Side-chain replacements in a nanobody against a Bacteroidales DUF3791 protein

The target is a DUF3791 domain-containing protein from Bacteroidales, possibly one domain of the full protein.

Target sequence: MMNKIRYINMCITEFGKKFGMEPHIAFNYLKEYKGIDFLNRYYEAEHQLSLNDAINDLISICKRNGGTVE

Starting nanobody (VHH): QVKLEESGGGLVQAGGSLRLSCAASGSTSSIKFVGWFRQAPGKEREFVADIYISTNATYYADSVKGRFTIYRDNYKNTVYLQMNSLKPEDTAVYYCNAIVKGSLGDYWGQGTQVTVSS

Modelled complex:
């Protein structure tokens, strides 16, 4: 639970860093396009990946749900 | 590159069942996620279900939970959507989507029509 929350915050921050977004903007984008839901439901597999691989998964998951970033 | 082909759609009465298939071909060894989406005329495409291939973990939209089941079989390259207790509201074109490792995008099938009559 605490580890999942820390992991999700790390993904938000790193996604924002990659795309020049402040953390609250990155969070809003990831929430809107199902990225946060994805991290919650698939945490067990995703947190074992490199952060770069997890960010690439987020890019693709958000795009399939209507997101425009990347 | 990956190609997806949906099949199994058709006309069915309310309360009935259908099983959709999503067959993948091409560079399929790196598929990470397969999902089902649907789009009714005049509506936005909506998420139905997906499966994390390496773990078989699944997730469902609230509107189909308990009625639909996504799974893959022993062939690895085919994902199914079992749709039970079908309602007229389930009428839509159903699309399969795949996300591959290292891809910054996704692959879509051409869709299969499901029509549920009362």
């Amino acid at each position: 639970m605490m580890n999942k929350i820390r992991y999700i915050n790390m993904c938000i921050t790193e996604f924002g860093k990659k795309f020049g977004m402040e953390p609250h903007i990155a969070f809003n984008y990831l929430k809107e396009y199902k990225g946060i839901d994805f991290l919650n439901r698939y945490y067990e597999a995703e947190h074992q990946l490199s952060l770069n691989d997890a960010i690439n998964d987020l890019i693709s998951i958000c795009k399939r749900n209507g997101g425009t970033v990347e | 590159q990956v190609k997806l082909e949906e099949s199994g759609g058709g006309l069915v009465q309310a309360g009935g069942s259908l099983r959709l298939s999503c067959a993948a071909s091409g560079s399929t060894s790196s598929i990470k996620f397969v999902g089902w989406f649907r789009q009714a005329p005049g509506k936005e495409r909506e998420f139905v279900a997906d499966i994390y291939i390496s773990t078989n973990a699944t997730y469902y939209a609230d509107s189909v939970k308990g009625r639909f089941t996504i799974y893959r079989d022993n062939y690895k390259n085919t994902v199914y959507l079992q749709m039970n207790s079908l309602k007229p509201e389930d009428t839509a074109v159903y699309y399969c989507n795949a996300i591959v490792k290292g891809s910054l995008g996704d692959y879509w099938g051409q869709g299969t029509q499901v029509t549920v009559s009362s």

The site is mostly helical. It includes the target's aromatic F38 and Y42, acidic E46 and D57, and a stretch running through S60 and I61 to basic K63 and R64. Residues belong to the binder unless labelled as the target's, and numbering is sequential along each chain rather than by an antibody scheme. All structures and binding changes here are computed predictions, not measurements.

1. F33->P + S103->G is predicted to bind far more weakly than the starting design, which remains the incumbent. Originally, F33 in CDR1 rests against target F38 and D57, and S103 in CDR3 makes a backbone hydrogen bond to target S60. The variant cannot be placed reliably on the target. Proline may distort one loop and glycine loosen the other, but their effects cannot be separated.

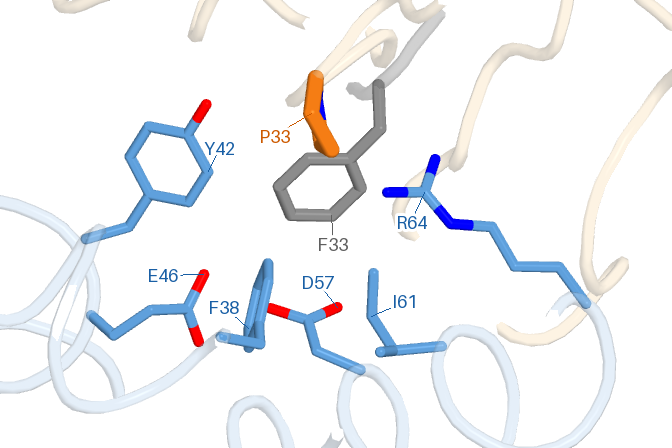
F33->P is shown near target F38, Y42 and D57, with the old side chain gray, the new one orange and target residues blue. Here and below, any dashes link polar atoms that lie close in one sampled model; the text follows the consensus of the predictions, so the two can differ.

2. With L104->T + D106->N in CDR3, computed binding goes up, and both replacements are carried forward. T104 keeps leucine's contacts with target N56 and K63, adding packing against target I59 and a backbone hydrogen bond to target S60. N106 still lies against target R64 and also bonds to the backbone of target S60, while G105 loses its bond to that serine. The rearranged hydrogen bonds may seat the loop better, though neither replacement can be credited alone.

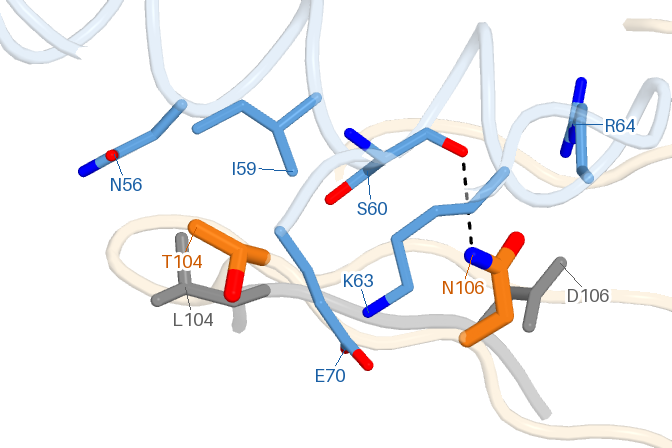
L104->T + D106->N is shown with target N56, I59, S60, K63 and R64.

3. Y59->Q in CDR2 leaves predicted affinity about the same and is not kept. Glutamine touches target R41 as tyrosine does, and backbone hydrogen bonds appear from Q59 to target Y42 and from T58 to target R41. The aromatic ring seems dispensable here.

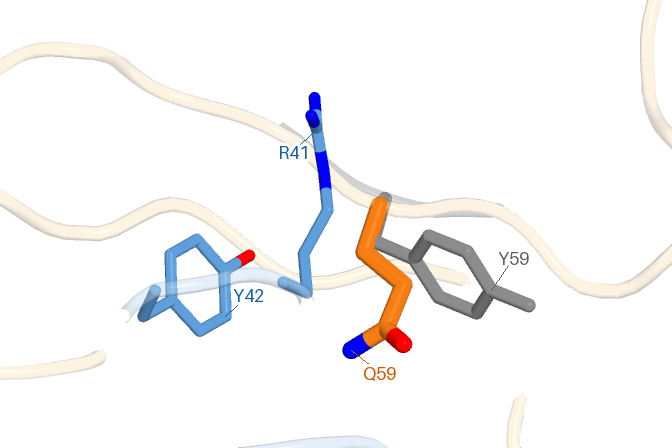
Y59->Q is shown beside target R41 and Y42.

4. K32->R + S103->L is predicted to bind more tightly and becomes the incumbent. R32 in CDR1 keeps lysine's salt bridges to target E46 and D57 and adds packing against the latter. Position 103 trades its backbone hydrogen bond to target S60 for contact with target N56. Arginine's broad, charged end may suit the acidic patch, but this variant does not isolate it.

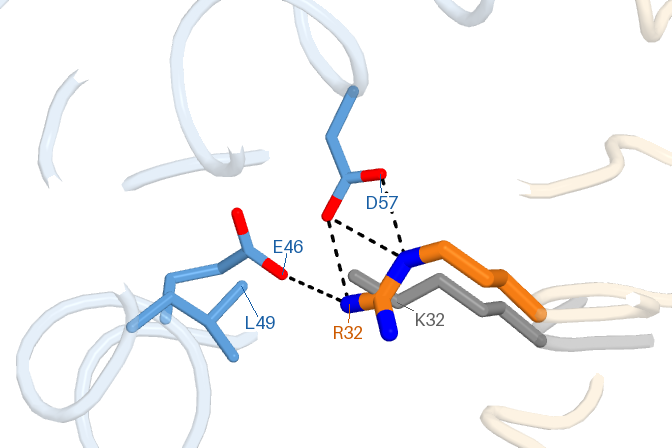
K32->R is shown with target E46, L49 and D57.

5. D50->Y + Y52->F in CDR2 is computed to be strongly unfavorable and is dropped. In the incumbent, D50 hydrogen-bonds to target Y42 and forms a salt bridge with target R64, while Y52 hydrogen-bonds to target E46. No dependable binding geometry emerges for the variant. Losing both the carboxylate and the hydroxyl, while adding bulk at position 50, plausibly dismantles this polar network.

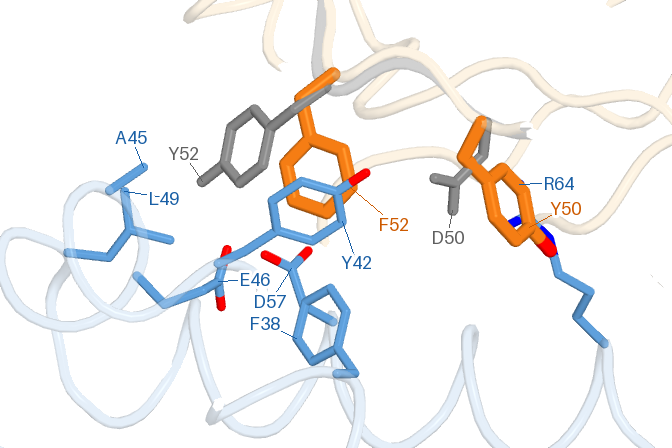
D50->Y + Y52->F is laid onto the earlier design's pose, near target Y42, E46 and R64.

6. Predicted affinity is higher with F33->L, which joins the incumbent. Phenylalanine contacts target F38, Y42 and D57, whereas leucine meets only target Y42. Nearby, R32 gains contact with target L49, and D50 and Y59 gain backbone hydrogen bonds to target Y42, although N97 and I99 lose interactions with target R64. The smaller side chain may let CDR1 and CDR2 settle closer to the target.

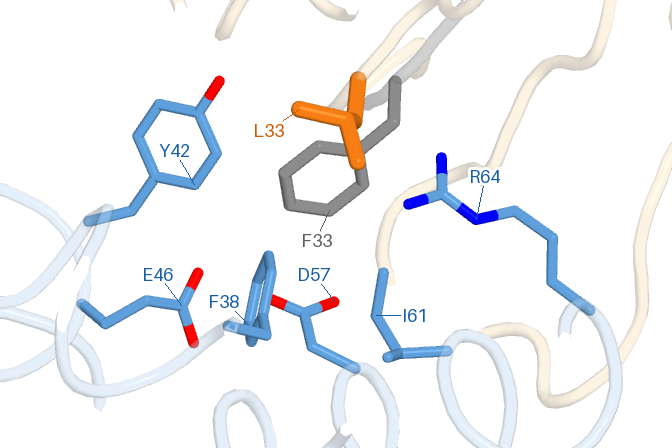
F33->L is shown among target F38, Y42 and D57.

7. For D50->Y + G102->S, computed binding goes down sharply, and the incumbent stands. G102 in CDR3 only grazes target N56, whereas D50 links target Y42 and R64. The variant's placement is too uncertain to give new contacts. Two such results with Y50 point to that replacement, although it is never tested alone.

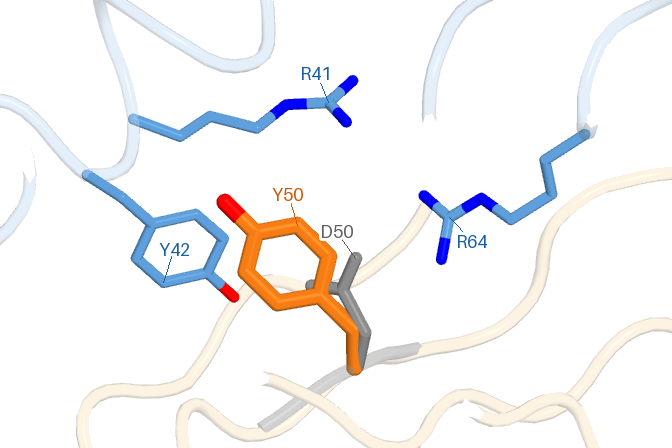
D50->Y is overlaid on the earlier design's pose, with target R41, Y42 and R64.

8. T58->I + N97->V is predicted to be tolerated, without a gain, and is not adopted. Before and after, position 58 in CDR2 hardly reaches target Y42, and position 97 in CDR3 hardly reaches target R64, which may explain the indifference. Backbone hydrogen bonds from L103 to target S60 and from T104 to target K63 disappear at no evident cost.

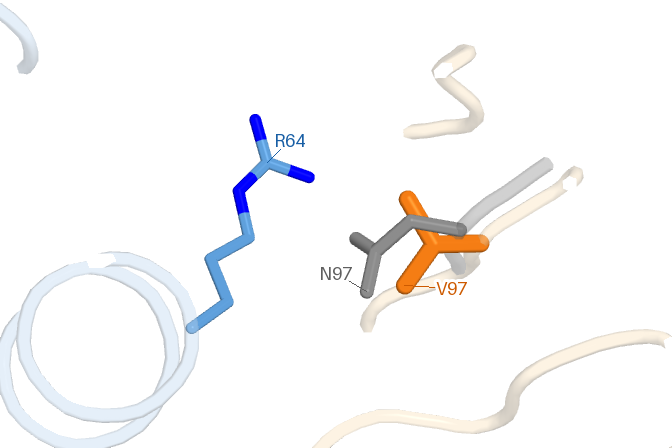
N97->V is shown next to target R64.

9. L103->S + N106->D leaves computed binding essentially unchanged, so the incumbent keeps L103 and N106. Serine makes the same backbone hydrogen bond to target S60 that leucine now makes. D106 gives up asparagine's contacts with target S60 and R64 and merely brushes target K63, while G105 loses its bond to target S60. Both replacements restore starting residues, which suggests, without proving, that the earlier gains owe more to T104 and R32.

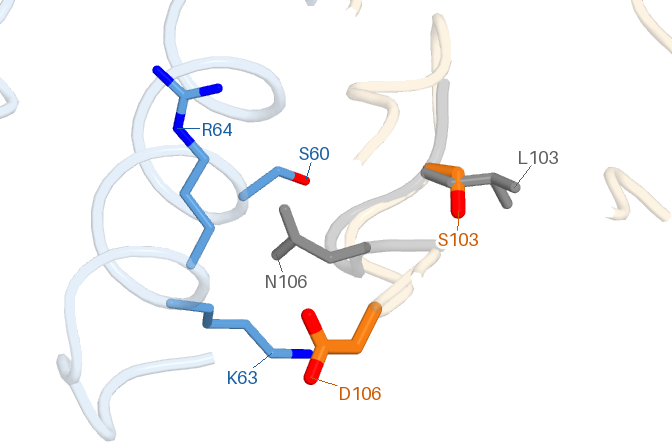
L103->S + N106->D is shown with target S60, K63 and R64.

10. N97->Y + G102->T is predicted to bind more weakly and is set aside. Y97 lies against target R64, which asparagine scarcely touches, while T102 finds no stable partner. L103 and N106 lose hydrogen bonds to target S60, and T104 loses contact with target N56. Added bulk at either position may shift CDR3 at a cost that the new contact cannot repay.

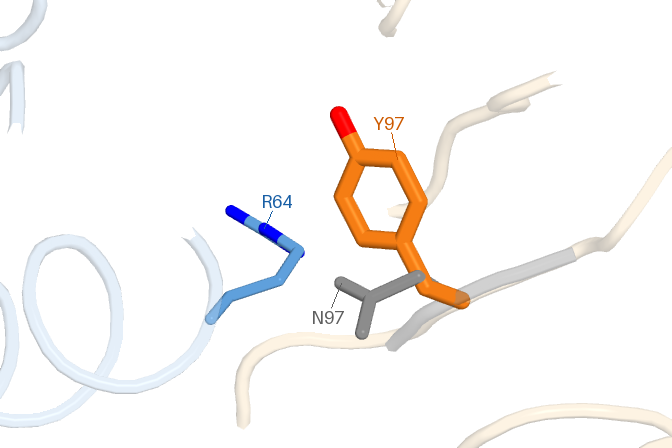
N97->Y is shown beside target R64.

11. R32->D + I99->L is predicted to be damaging, and neither replacement is kept. Arginine's salt bridge to target D57 and contact with target L49 give way to a negative charge close to target E46 and D57. L99 in CDR3 contacts target S60 and I61 just as isoleucine does. Charge repulsion is therefore the likelier cause, though other contacts shift too, with framework W108 leaving target R64.

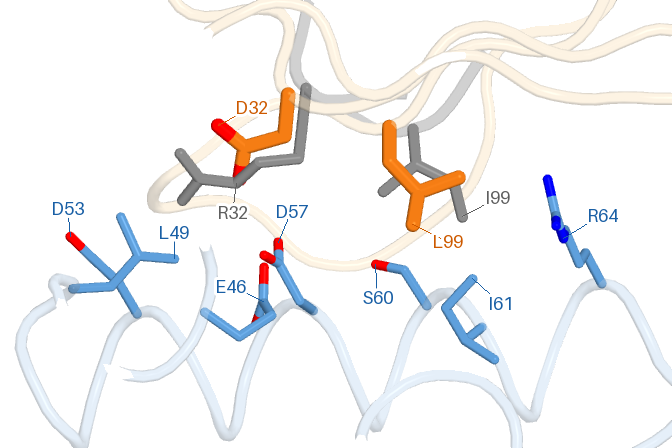
R32->D + I99->L is shown with target E46, L49, D57, S60 and I61.

12. Predicted affinity is much lower with L33->W, so leucine stays. Tryptophan regains phenylalanine's contacts with target F38 and D57 and still touches target Y42. However, D50 loses its packing and backbone hydrogen bond with target Y42, and Y52 loses its bond to target E46. A large ring here appears to make its own contacts at the expense of CDR2.

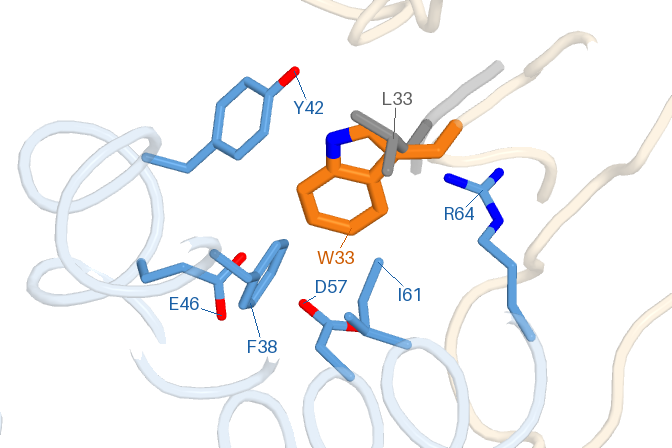
L33->W is shown among target F38, Y42, E46 and D57.

13. I51->V + T104->D is computed to be roughly neutral and is not carried forward. Either residue at position 51 in CDR2 only skims target Y42. D104 exchanges threonine's packing against target N56 and I59 for a salt bridge with target K63, but also sits near the like charge of target E70. With hydrogen bonds from L103 and N106 to target S60 gone too, gains and losses may cancel.

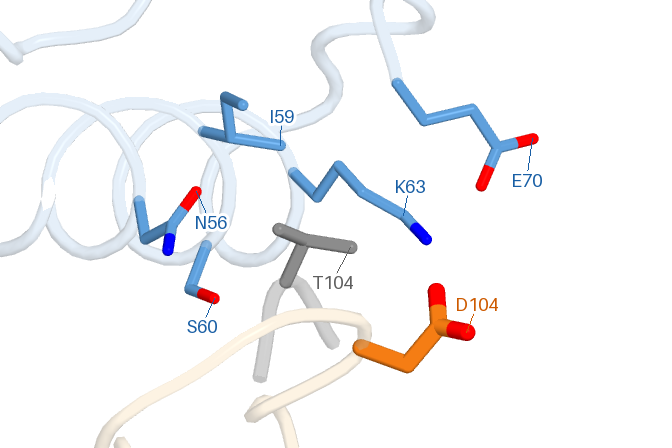
T104->D is shown with target N56, I59, K63 and E70.

14. Computed binding goes down with Y52->L, and tyrosine is retained. Tyrosine spans target Y42, A45 and E46 and hydrogen-bonds to the glutamate, while leucine reaches only target Y42. This single replacement suggests that the ring's reach, its hydroxyl or both matter.

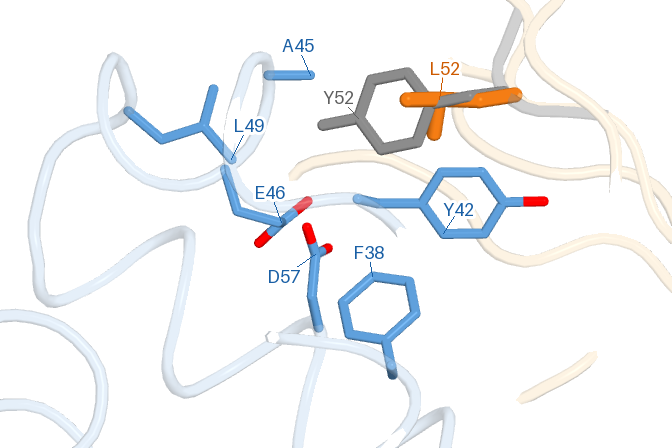
Y52->L is shown near target Y42, A45 and E46.

15. N106->E is predicted to bind about as tightly as the incumbent, which stays. Glutamate lies against target K63 in place of asparagine's contacts with target S60 and R64, and G105 loses its bond to target S60. As in variant 9, this position seems to accept different polar side chains.

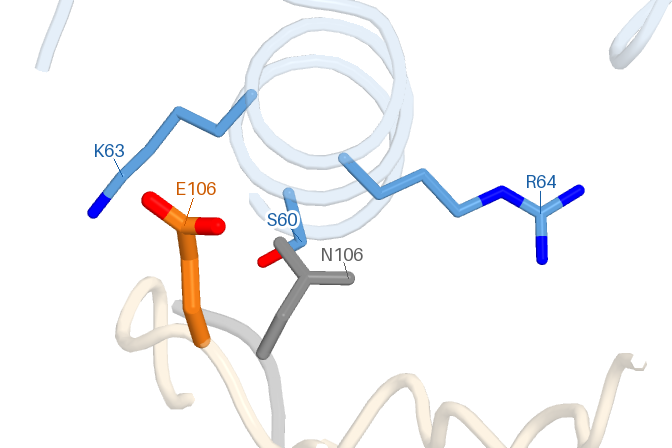
N106->E is shown with target S60, K63 and R64.

16. I51->P is predicted to be severely damaging and is discarded. Isoleucine makes only glancing contact with target Y42 and proline makes no lasting contact, but neighboring D50 loses a hydrogen bond and packing with that tyrosine. Since valine is tolerated in variant 13, the likely cause is proline's constrained backbone and missing amide hydrogen disturbing the strand that positions D50.

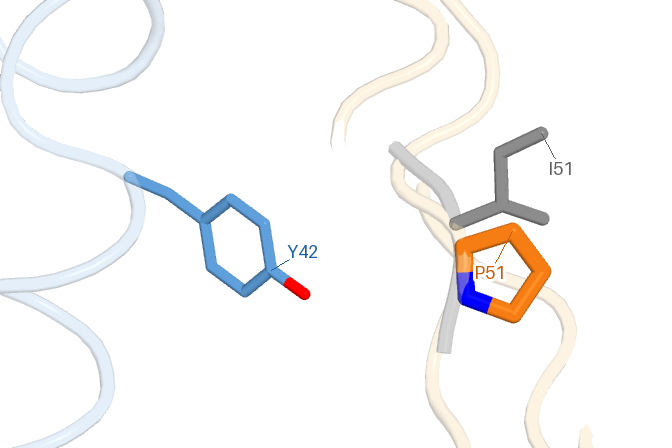
I51->P is shown near target Y42.

The best design overall is variant 6, which carries K32->R + F33->L + S103->L + L104->T + D106->N. It is predicted to bind far more tightly than the start, with a confidently modelled interface.

Final sequence: QVKLEESGGGLVQAGGSLRLSCAASGSTSSIRLVGWFRQAPGKEREFVADIYISTNATYYADSVKGRFTIYRDNYKNTVYLQMNSLKPEDTAVYYCNAIVKGLTGNYWGQGTQVTVSS

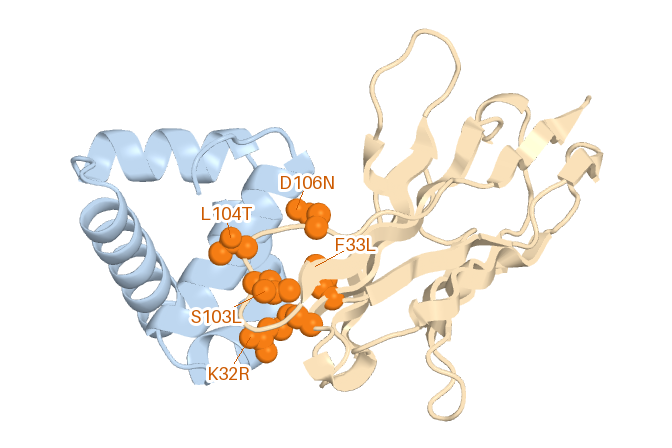
The whole final complex is shown with the target pale blue, the binder pale orange and side chains that differ from the start as orange spheres.

The predictions favor a binder built around target Y42 and R64 and the nearby acidic patch. They favor a positive residue at 32 facing target D57, a medium-sized hydrophobic residue such as leucine at 33, aspartate at 50 bridging target Y42 and R64, and tyrosine at 52 reaching target E46. The evidence at 32 and 50 comes only from paired replacements. In the modelled complex, framework F37 and W108 contact target R64, I99 covers target S60 and I61, and CDR3 adds backbone hydrogen bonds to target S60 and K63. Small polar residues appear to suit 104, while 58, 59, 103 and 106 allow some variation.

The predictions argue against tryptophan at 33, proline at 51 and leucine at 52. With less certainty about the individual cause, they also disfavor an acid at 32, proline at 33, tyrosine at 50 and added bulk at 97 and 102 together.